Mutations in a minibinder against a carboxymuconolactone decarboxylase-like domain-containing protein

The target was a carboxymuconolactone decarboxylase-like domain-containing protein, or possibly one domain of it: MPGQAAVSTAAGQKTVKRKVNSLGYPLLMPTTQPRLSFLAVPTEDNAHEGVKKLWSKAEANMGFVPNVFRAQALNGEQFLAWWNYFNLLVNKEGGLSNAERELLAVVVSGLNRCVYCAVSHGAALREFSGDAVKADAVAVNWRQAELSEREQAMCAYAEKLTLRPAEMTEADLAPLRAAGLSDEAILEAVQVIAMFNMTNRVSSALGFVPNPEYHIQSR

The starting design was a minibinder of 67 residues: MRRSDSKASRERLARMKRLLRRKLRASGGSDEDLETALRRLERYADEIGADRVSENTVKYYLRMYLI

Backbone model:
Amino acid sequence: MPGQAAVSTAAGQKTVKRKVNSLGYPLLMPTTQPRLSFLAVPTEDNAHEGVKKLWSKAEANMGFVPNVFRAQALNGEQFLAWWNYFNLLVNKEGGLSNAERELLAVVVSGLNRCVYCAVSHGAALREFSGDAVKADAVAVNWRQAELSEREQAMCAYAEKLTLRPAEMTEADLAPLRAAGLSDEAILEAVQVIAMFNMTNRVSSALGFVPNPEYHIQSR
Amino acid sequence: MRRSDSKASRERLARMKRLLRRKLRASGGSDEDLETALRRLERYADEIGADRVSENTVKYYLRMYLI
């Protein structure tokens, strides 16, 4: 009877749901734990083995497991492929600095109003830039942040590509080239912006909750 | 420059480099990975200030090697 095991996988998420009254309005009552996703989240008992190894490494190295590593784990192979690419694009060295990649992440996430990504990458931007004031401003309105000409060009490009992708032309590259971005750096910037448009949509559509640690890190 | 002037800041950086080495090796990191991570941590300290390097900084650089 294989269906019994599949049913029990949902129990690991706990039924931390907002109760509603007879009119469908949520009741704001205390529960045991907030859900980290609108979907079922795999447990230690049923998650992909490679995902569980990633969880163990994250706990050991970071002191917690990013909730996105759990929330996206229903298809472990797809998640691990995504994480491998994300890590190469955002975390490894390339044509942009780590601070510049996180700047793009936070700008895009603020424009799309993605709570998970703005909170988690806001923490990374605070760490890599050393400037919490700038990072907080970028998450809300990059035009009010004190940015270099290069950073402003990158944010403006990220904004147009996020809000009006159908209007992009070759002329949009000129401010990036004038700011000193090589073709390799431009490709990275474009791919970072596109990646965060993807993850913003996934996170918002599925109600991903950022880990509490991110709110206070690097302040 | 402020990021390398203080003896205390340089001692803190040395402790953070040792922490990075321990954790990366425990995670199965190669010698090449370790050399790269240490070089990046040193560059960060030069750019932002050795006094800003913390265990949290180390955790961010370890994130790059979660594969």

The site spanned several target helices and nearby loops. The binder's first helix and C-terminal tail met the region around target Lys57, Asn61 and Trp83. Its second helix presented arginines to target Glu93, and its third lay against target Met62, Glu127, Phe128 and Gln217. All structures and binding effects described here were predicted by computation, and none is an experimental finding.

The first variant changed lysine 23 to arginine and tyrosine 60 to isoleucine, and it greatly underperformed the starting design in silico. Binder Lys23 had hydrogen bonded to the backbone of target Ala60, while binder Tyr60 had rested against target Ala124, Glu127 and Phe128 and hydrogen bonded to Ala124 and Gln217. The variant could not be placed reliably on the target. Losing the tyrosine's ring and hydroxyl was a plausible cause, although the arginine may have contributed.

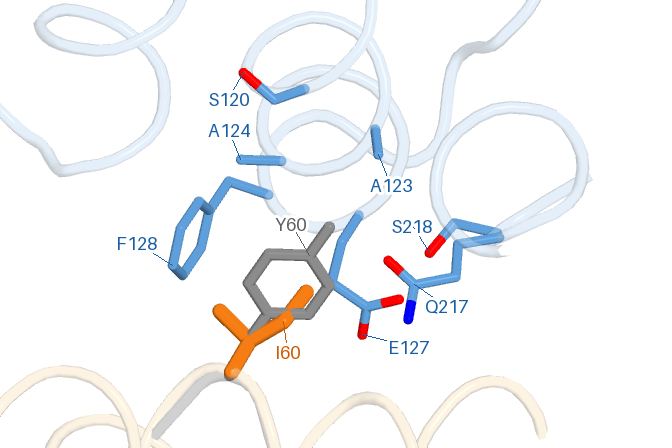
Tyrosine 60 to isoleucine near target Ala124, Glu127 and Phe128, with the old side chain gray, the new one orange and target residues blue. Each close-up shows one of several predicted models, with close polar atoms joined by dashes; the text follows the consensus of the predictions, so the two can differ.

Mutating isoleucine 48 to leucine gave a variant that outperformed the starting design in silico. In the second helix, Ile48 had only grazed target Phe128, Ser129 and Gly130, whereas Leu48 settled against Ser129. Leucine is the same size but branches farther from the backbone, which may have suited this helix and surface better. This became the best design so far.

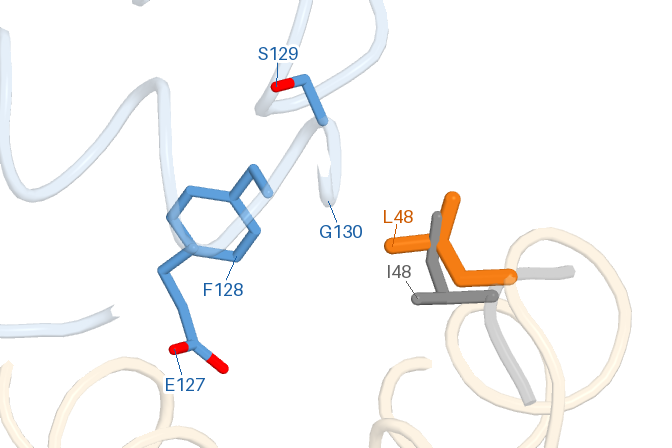
Isoleucine 48 to leucine beside target Phe128, Ser129 and Gly130.

Asparagine 56 to aspartate and tyrosine 60 to histidine, both in the third helix, together outperformed the best design so far in silico. Asn56 had hydrogen bonded to target Glu127 and Ser218; Asp56 lay against Gln217 and Ser218 and bonded to the latter's backbone. His60 kept the tyrosine's packing partners, added target Ala123 and Gln217, and exchanged the old hydrogen bonds for one to Ser218. Binder Thr57 gained packing against target Glu127, while Leu48 eased off Ser129. A compact polar ring may have fitted better here, but the credit could not be divided. Both mutations were carried forward.

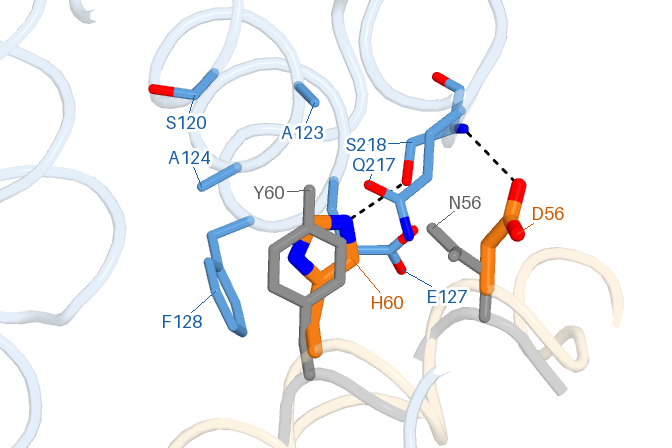
Tyrosine 60 to histidine and asparagine 56 to aspartate among target Ala124, Glu127, Gln217 and Ser218.

With tyrosine 44 changed to arginine and leucine 48 to alanine, the design underperformed in silico. Tyr44, in the second helix, had both hydrogen bonded to and leaned on target Glu127. Arg44 formed a salt bridge with that residue and bonded to its backbone but lost the packing, and Ala48 gave up the leucine's light contact. The new charge pair may not have repaid the lost surface, and neither mutation was kept.

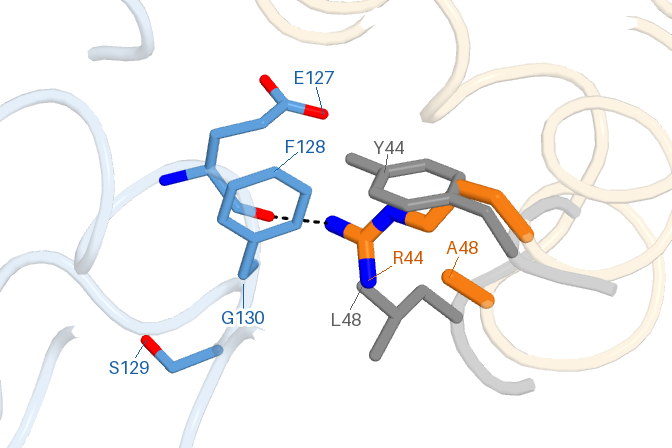
Tyrosine 44 to arginine and leucine 48 to alanine beside target Glu127 through Gly130.

Aspartate 56 to leucine, paired with leucine 66 to asparagine, underperformed by a wide margin in silico. In the binder's tail, Leu66 had nestled among target Lys57, Ala58, Asn61, Phe69 and Trp83. No dependable bound arrangement emerged for the variant, which was dropped. Either mutation could have been a mismatch: one put an amide where a largely nonpolar patch had been covered, and the other removed a polar partner for target Ser218.

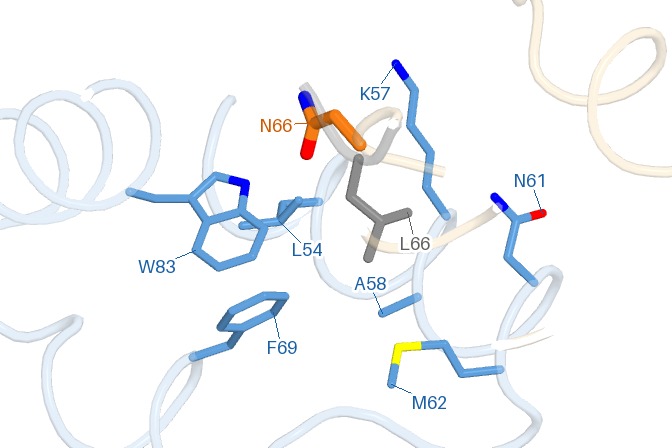
Leucine 66 to asparagine, overlaid on the earlier design's pose, near target Ala58, Phe69 and Trp83.

On its own, lysine 59 to methionine underperformed in silico and was set aside. Both side chains reached from the third helix to touch target Met62, but only lysine hydrogen bonded to its backbone. Binder His60 also lost its packing with target Gln217. Because methionine is similar in shape, the result suggested that lysine's charged, hydrogen-donating tip mattered.

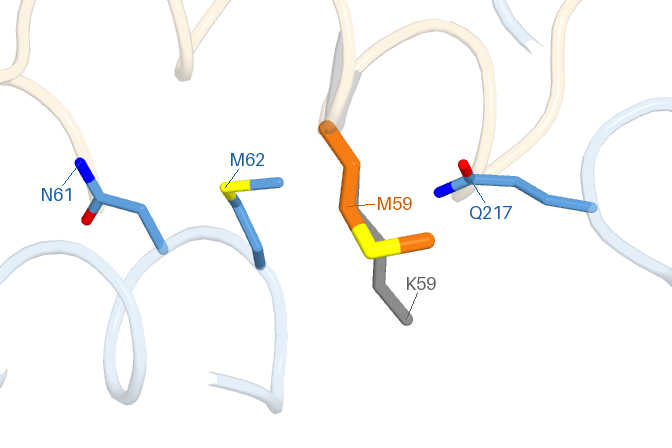
Lysine 59 to methionine near target Asn61, Met62 and Gln217.

A variant carrying lysine 23 to leucine and leucine 48 to phenylalanine strongly underperformed in silico. Leu23 could not supply the first helix's hydrogen bond to target Ala60 and only skimmed the surface. Phe48 made fuller contact with target Phe128, Ser129 and Gly130 than leucine had. The lost bond, the bulkier ring or both may have been responsible, and the pair was discarded.

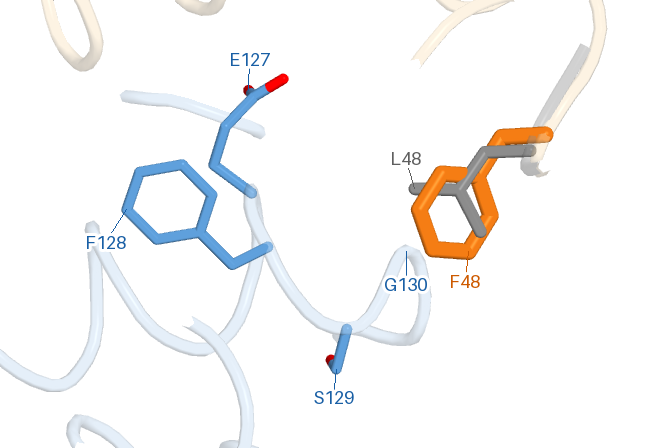
Leucine 48 to phenylalanine beside target Phe128, Ser129 and Gly130.

Changing arginine 43 to lysine and leucine 66 to tryptophan made the design underperform heavily in silico. Although still positive, Lys43 did not keep the salt bridge to target Glu93, perhaps because its reach was shorter. Trp66 extended the tail's contacts to target Leu54 and Met62, but binder His60 drew away from target Ala123 and Gln217, and binder Arg63 from Met62. The large indole may have displaced the third helix. Neither mutation went forward.

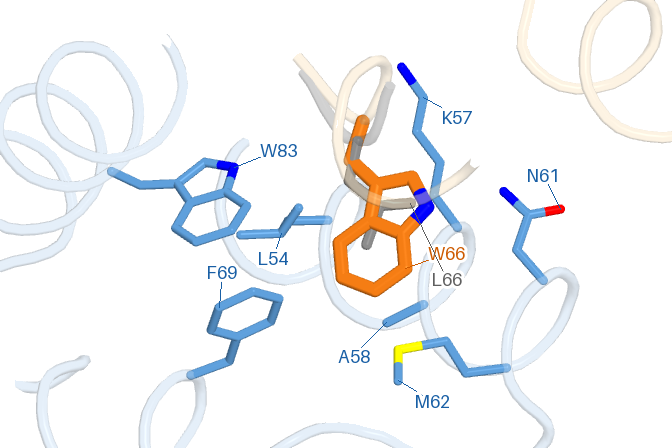
Leucine 66 to tryptophan among target Leu54, Met62, Phe69 and Trp83.

Serine 27 to asparagine came with lysine 59 to phenylalanine, and in silico the pair greatly underperformed the best design so far. Asn27 hydrogen bonded to target Asn61, which the serine had only brushed in that design. Phe59 spread across target Met62, Phe64, Tyr214 and Gln217 but gave up the bond to the Met62 backbone. Binder Asp56 and His60 lost contacts with the target's Gln217 and Ser218 loop, and Asp56 came near the similarly negative Glu127. That disturbance may have outweighed the added packing, and the variant was not kept.

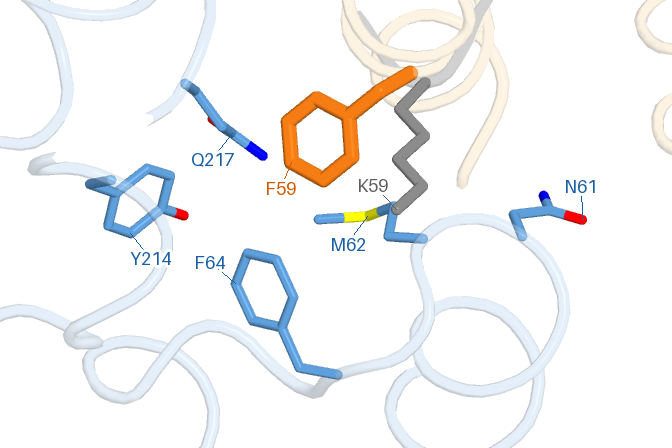
Lysine 59 to phenylalanine among target Met62, Phe64, Tyr214 and Gln217.

The combination of threonine 57 to tyrosine and isoleucine 67 to histidine underperformed severely in silico and was dropped. Tyr57 still touched target Glu127 but lacked the threonine's hydrogen bond, while the terminal His67 kept the backbone bond to target Lys57. Binder Asp56 again approached Glu127, and both it and His60 lost packing with the nearby target loop. A large ring at position 57 may have unsettled the third helix, though the histidine could not be excluded as a cause.

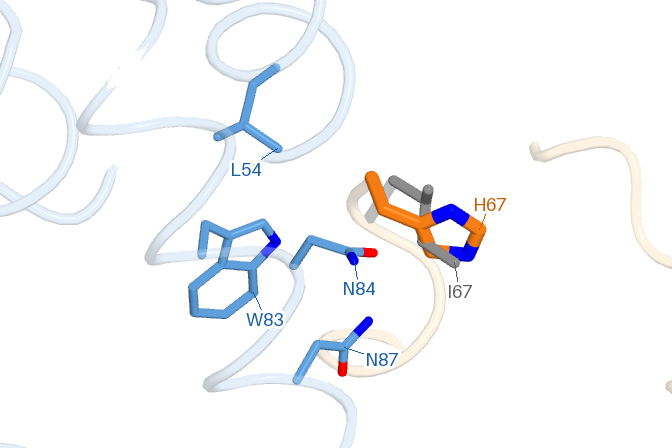
Isoleucine 67 to histidine near target Leu54, Trp83, Asn84 and Asn87.

The next variant changed threonine 36 to glutamate and isoleucine 67 to threonine, and it outperformed the best design so far in silico. Ile67 had bonded through its backbone to target Lys57, whereas Thr67 rested on Trp83. Binder Leu66 gained contact with target Leu54 and lost its backbone bond to Trp83. In the second helix, Thr36 had made no lasting contact, and Glu36 sat near the like charge of target Glu93, which did not explain a gain. The reseated tail was a plausible but unproven cause. Both mutations were carried forward.

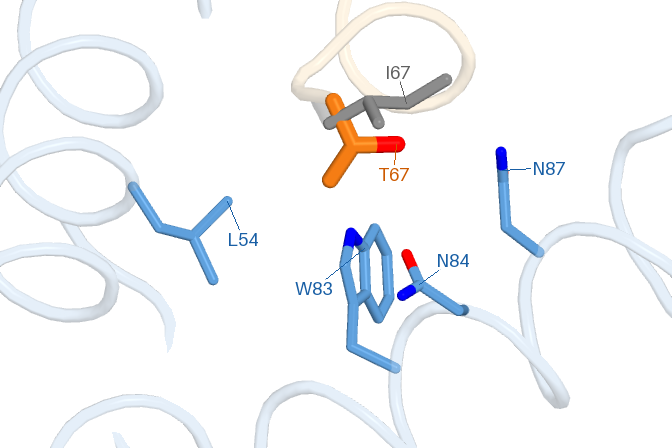
Isoleucine 67 to threonine near target Leu54, Trp83, Asn84 and Asn87.

Leucine 66 to valine performed about level with the best design so far in silico. The shorter side chain kept contact with target Leu54, Lys57, Ala58 and Asn61 but no longer reached Phe69, and its backbone bonded to Trp83. Elsewhere, binder Glu36 gained a salt bridge to target Lys92, Arg39 lost its bridge to Glu93, and Thr67 left Trp83. Gains and losses appeared to cancel, and leucine stayed.

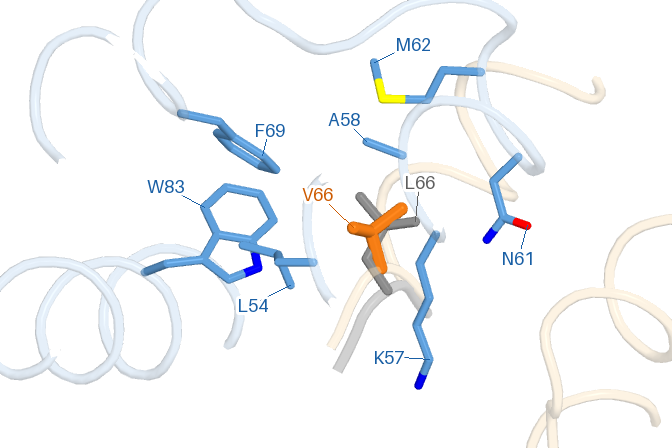
Leucine 66 to valine among target Leu54, Ala58, Phe69 and Trp83.

When lysine 59 was changed to glutamine and leucine 62 to methionine, the variant underperformed in silico. Gln59 preserved the packing and hydrogen bond with target Met62 and added a bond to Gln217. The binder's new methionine touched target Asn61 as the leucine had, while Thr67 lost contact with Trp83. These contacts did not clearly explain the decline, although losing the lysine's charge was one possibility. Both mutations were left behind.

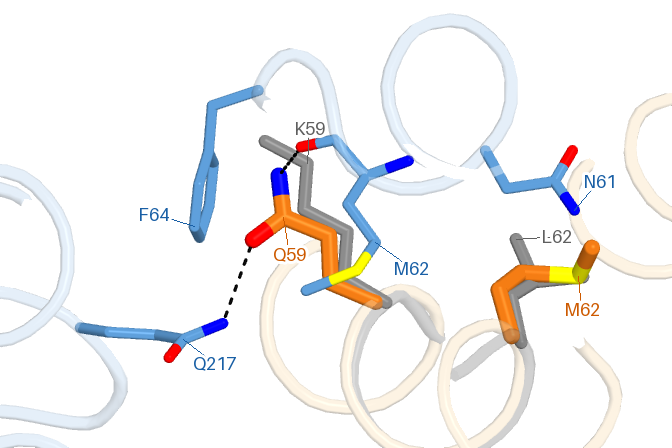
Lysine 59 to glutamine and leucine 62 to methionine near target Asn61, Met62 and Gln217.

Serine 4 to asparagine, together with leucine 66 to valine, left performance in silico essentially unchanged. Position 4, in the N-terminal loop, had no stable contact with the target either way. Val66 again traded contact with target Phe69 for a backbone bond to Trp83, consistent with the patch tolerating a smaller aliphatic residue. The best design so far was retained.

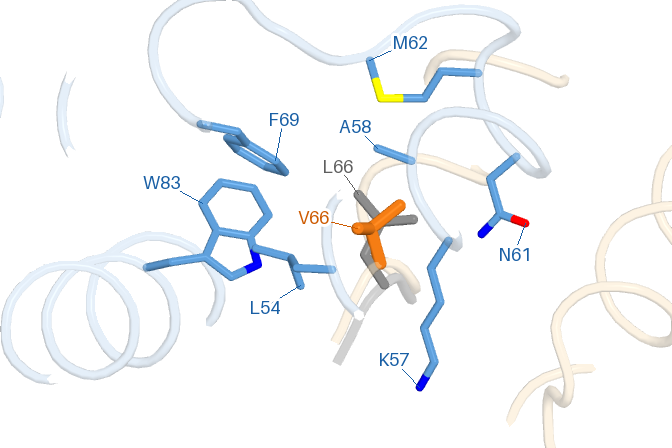
Leucine 66 to valine beside target Lys57, Asn61, Phe69 and Trp83.

A variant with arginine 40 to alanine and leucine 66 to isoleucine roughly matched the best design so far in silico and was not adopted. Ala40 gave up the arginine's hydrogen bonds to target Asn91 and Asn98 and its contact with Glu93, and binder Arg39 lost its salt bridge. Ile66 touched target Met62 in place of Phe69 and made the backbone bond to Trp83. Either Arg40 contributed less than its contacts suggested, or the tail compensated.

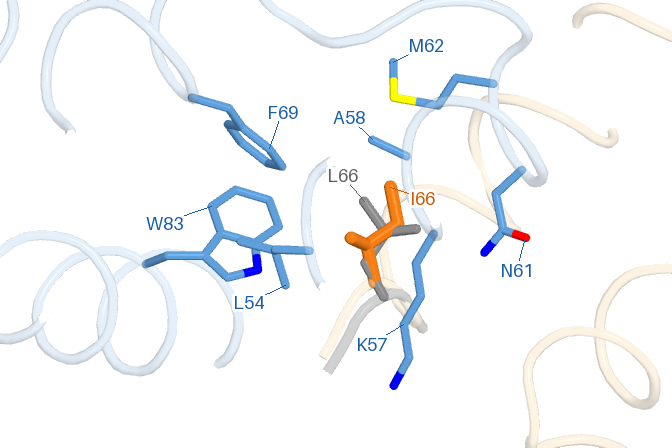
Leucine 66 to isoleucine among target Leu54, Met62, Phe69 and Trp83.

Histidine 60 to methionine and threonine 67 to isoleucine jointly underperformed in silico and were not kept. Met60 had the same packing partners as the histidine but no hydrogen bond to target Ser218. Ile67 left target Trp83 and made only glancing contact with Leu54 and Lys57. Each mutation replaced a polar side chain with a nonpolar one, and either could have caused the decline.

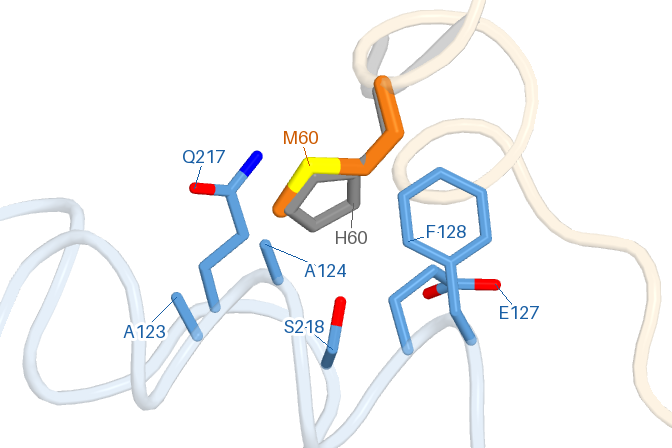
Histidine 60 to methionine among target Ala124, Glu127, Phe128, Gln217 and Ser218.

The best design overall carried threonine 36 to glutamate, isoleucine 48 to leucine, asparagine 56 to aspartate, tyrosine 60 to histidine and isoleucine 67 to threonine. It far outperformed the starting design in silico, and its interface was predicted with confidence.

Its sequence was: MRRSDSKASRERLARMKRLLRRKLRASGGSDEDLEEALRRLERYADELGADRVSEDTVKHYLRMYLT

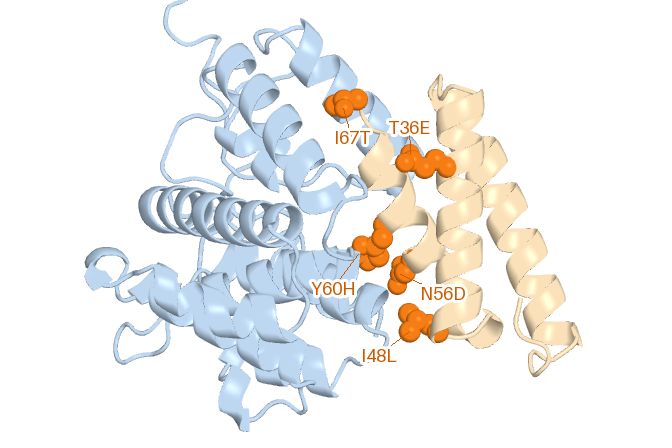
The whole final complex, with the target pale blue, the binder pale orange and side chains that differ from the start as orange spheres.

Against this target, the predictions favored a third helix that combined packing with hydrogen bonds. That meant aspartate at binder position 56 paired with histidine at 60 beside target Gln217 and Ser218, threonine at 57 against Glu127, and lysine at 59 reaching the Met62 backbone. In the second helix they favored leucine at 48 beside target Ser129. The tail suited a medium or small branched aliphatic residue at 66, near target Leu54 and Ala58, and threonine at 67, which arrived together with glutamate at 36. Binder Lys23, Arg43 and Tyr44, facing target Ala60, Glu93 and Glu127 respectively, looked worth keeping, and Arg40 looked more dispensable, though each was changed only alongside another mutation.

The predictions disfavored every uncharged replacement tried at binder position 59. On the weaker evidence of paired mutations, they also disfavored nonpolar residues at 56 or 60, asparagine at 66, and large aromatic rings at 48, 57, 59 or 66, even where those rings touched more of the target.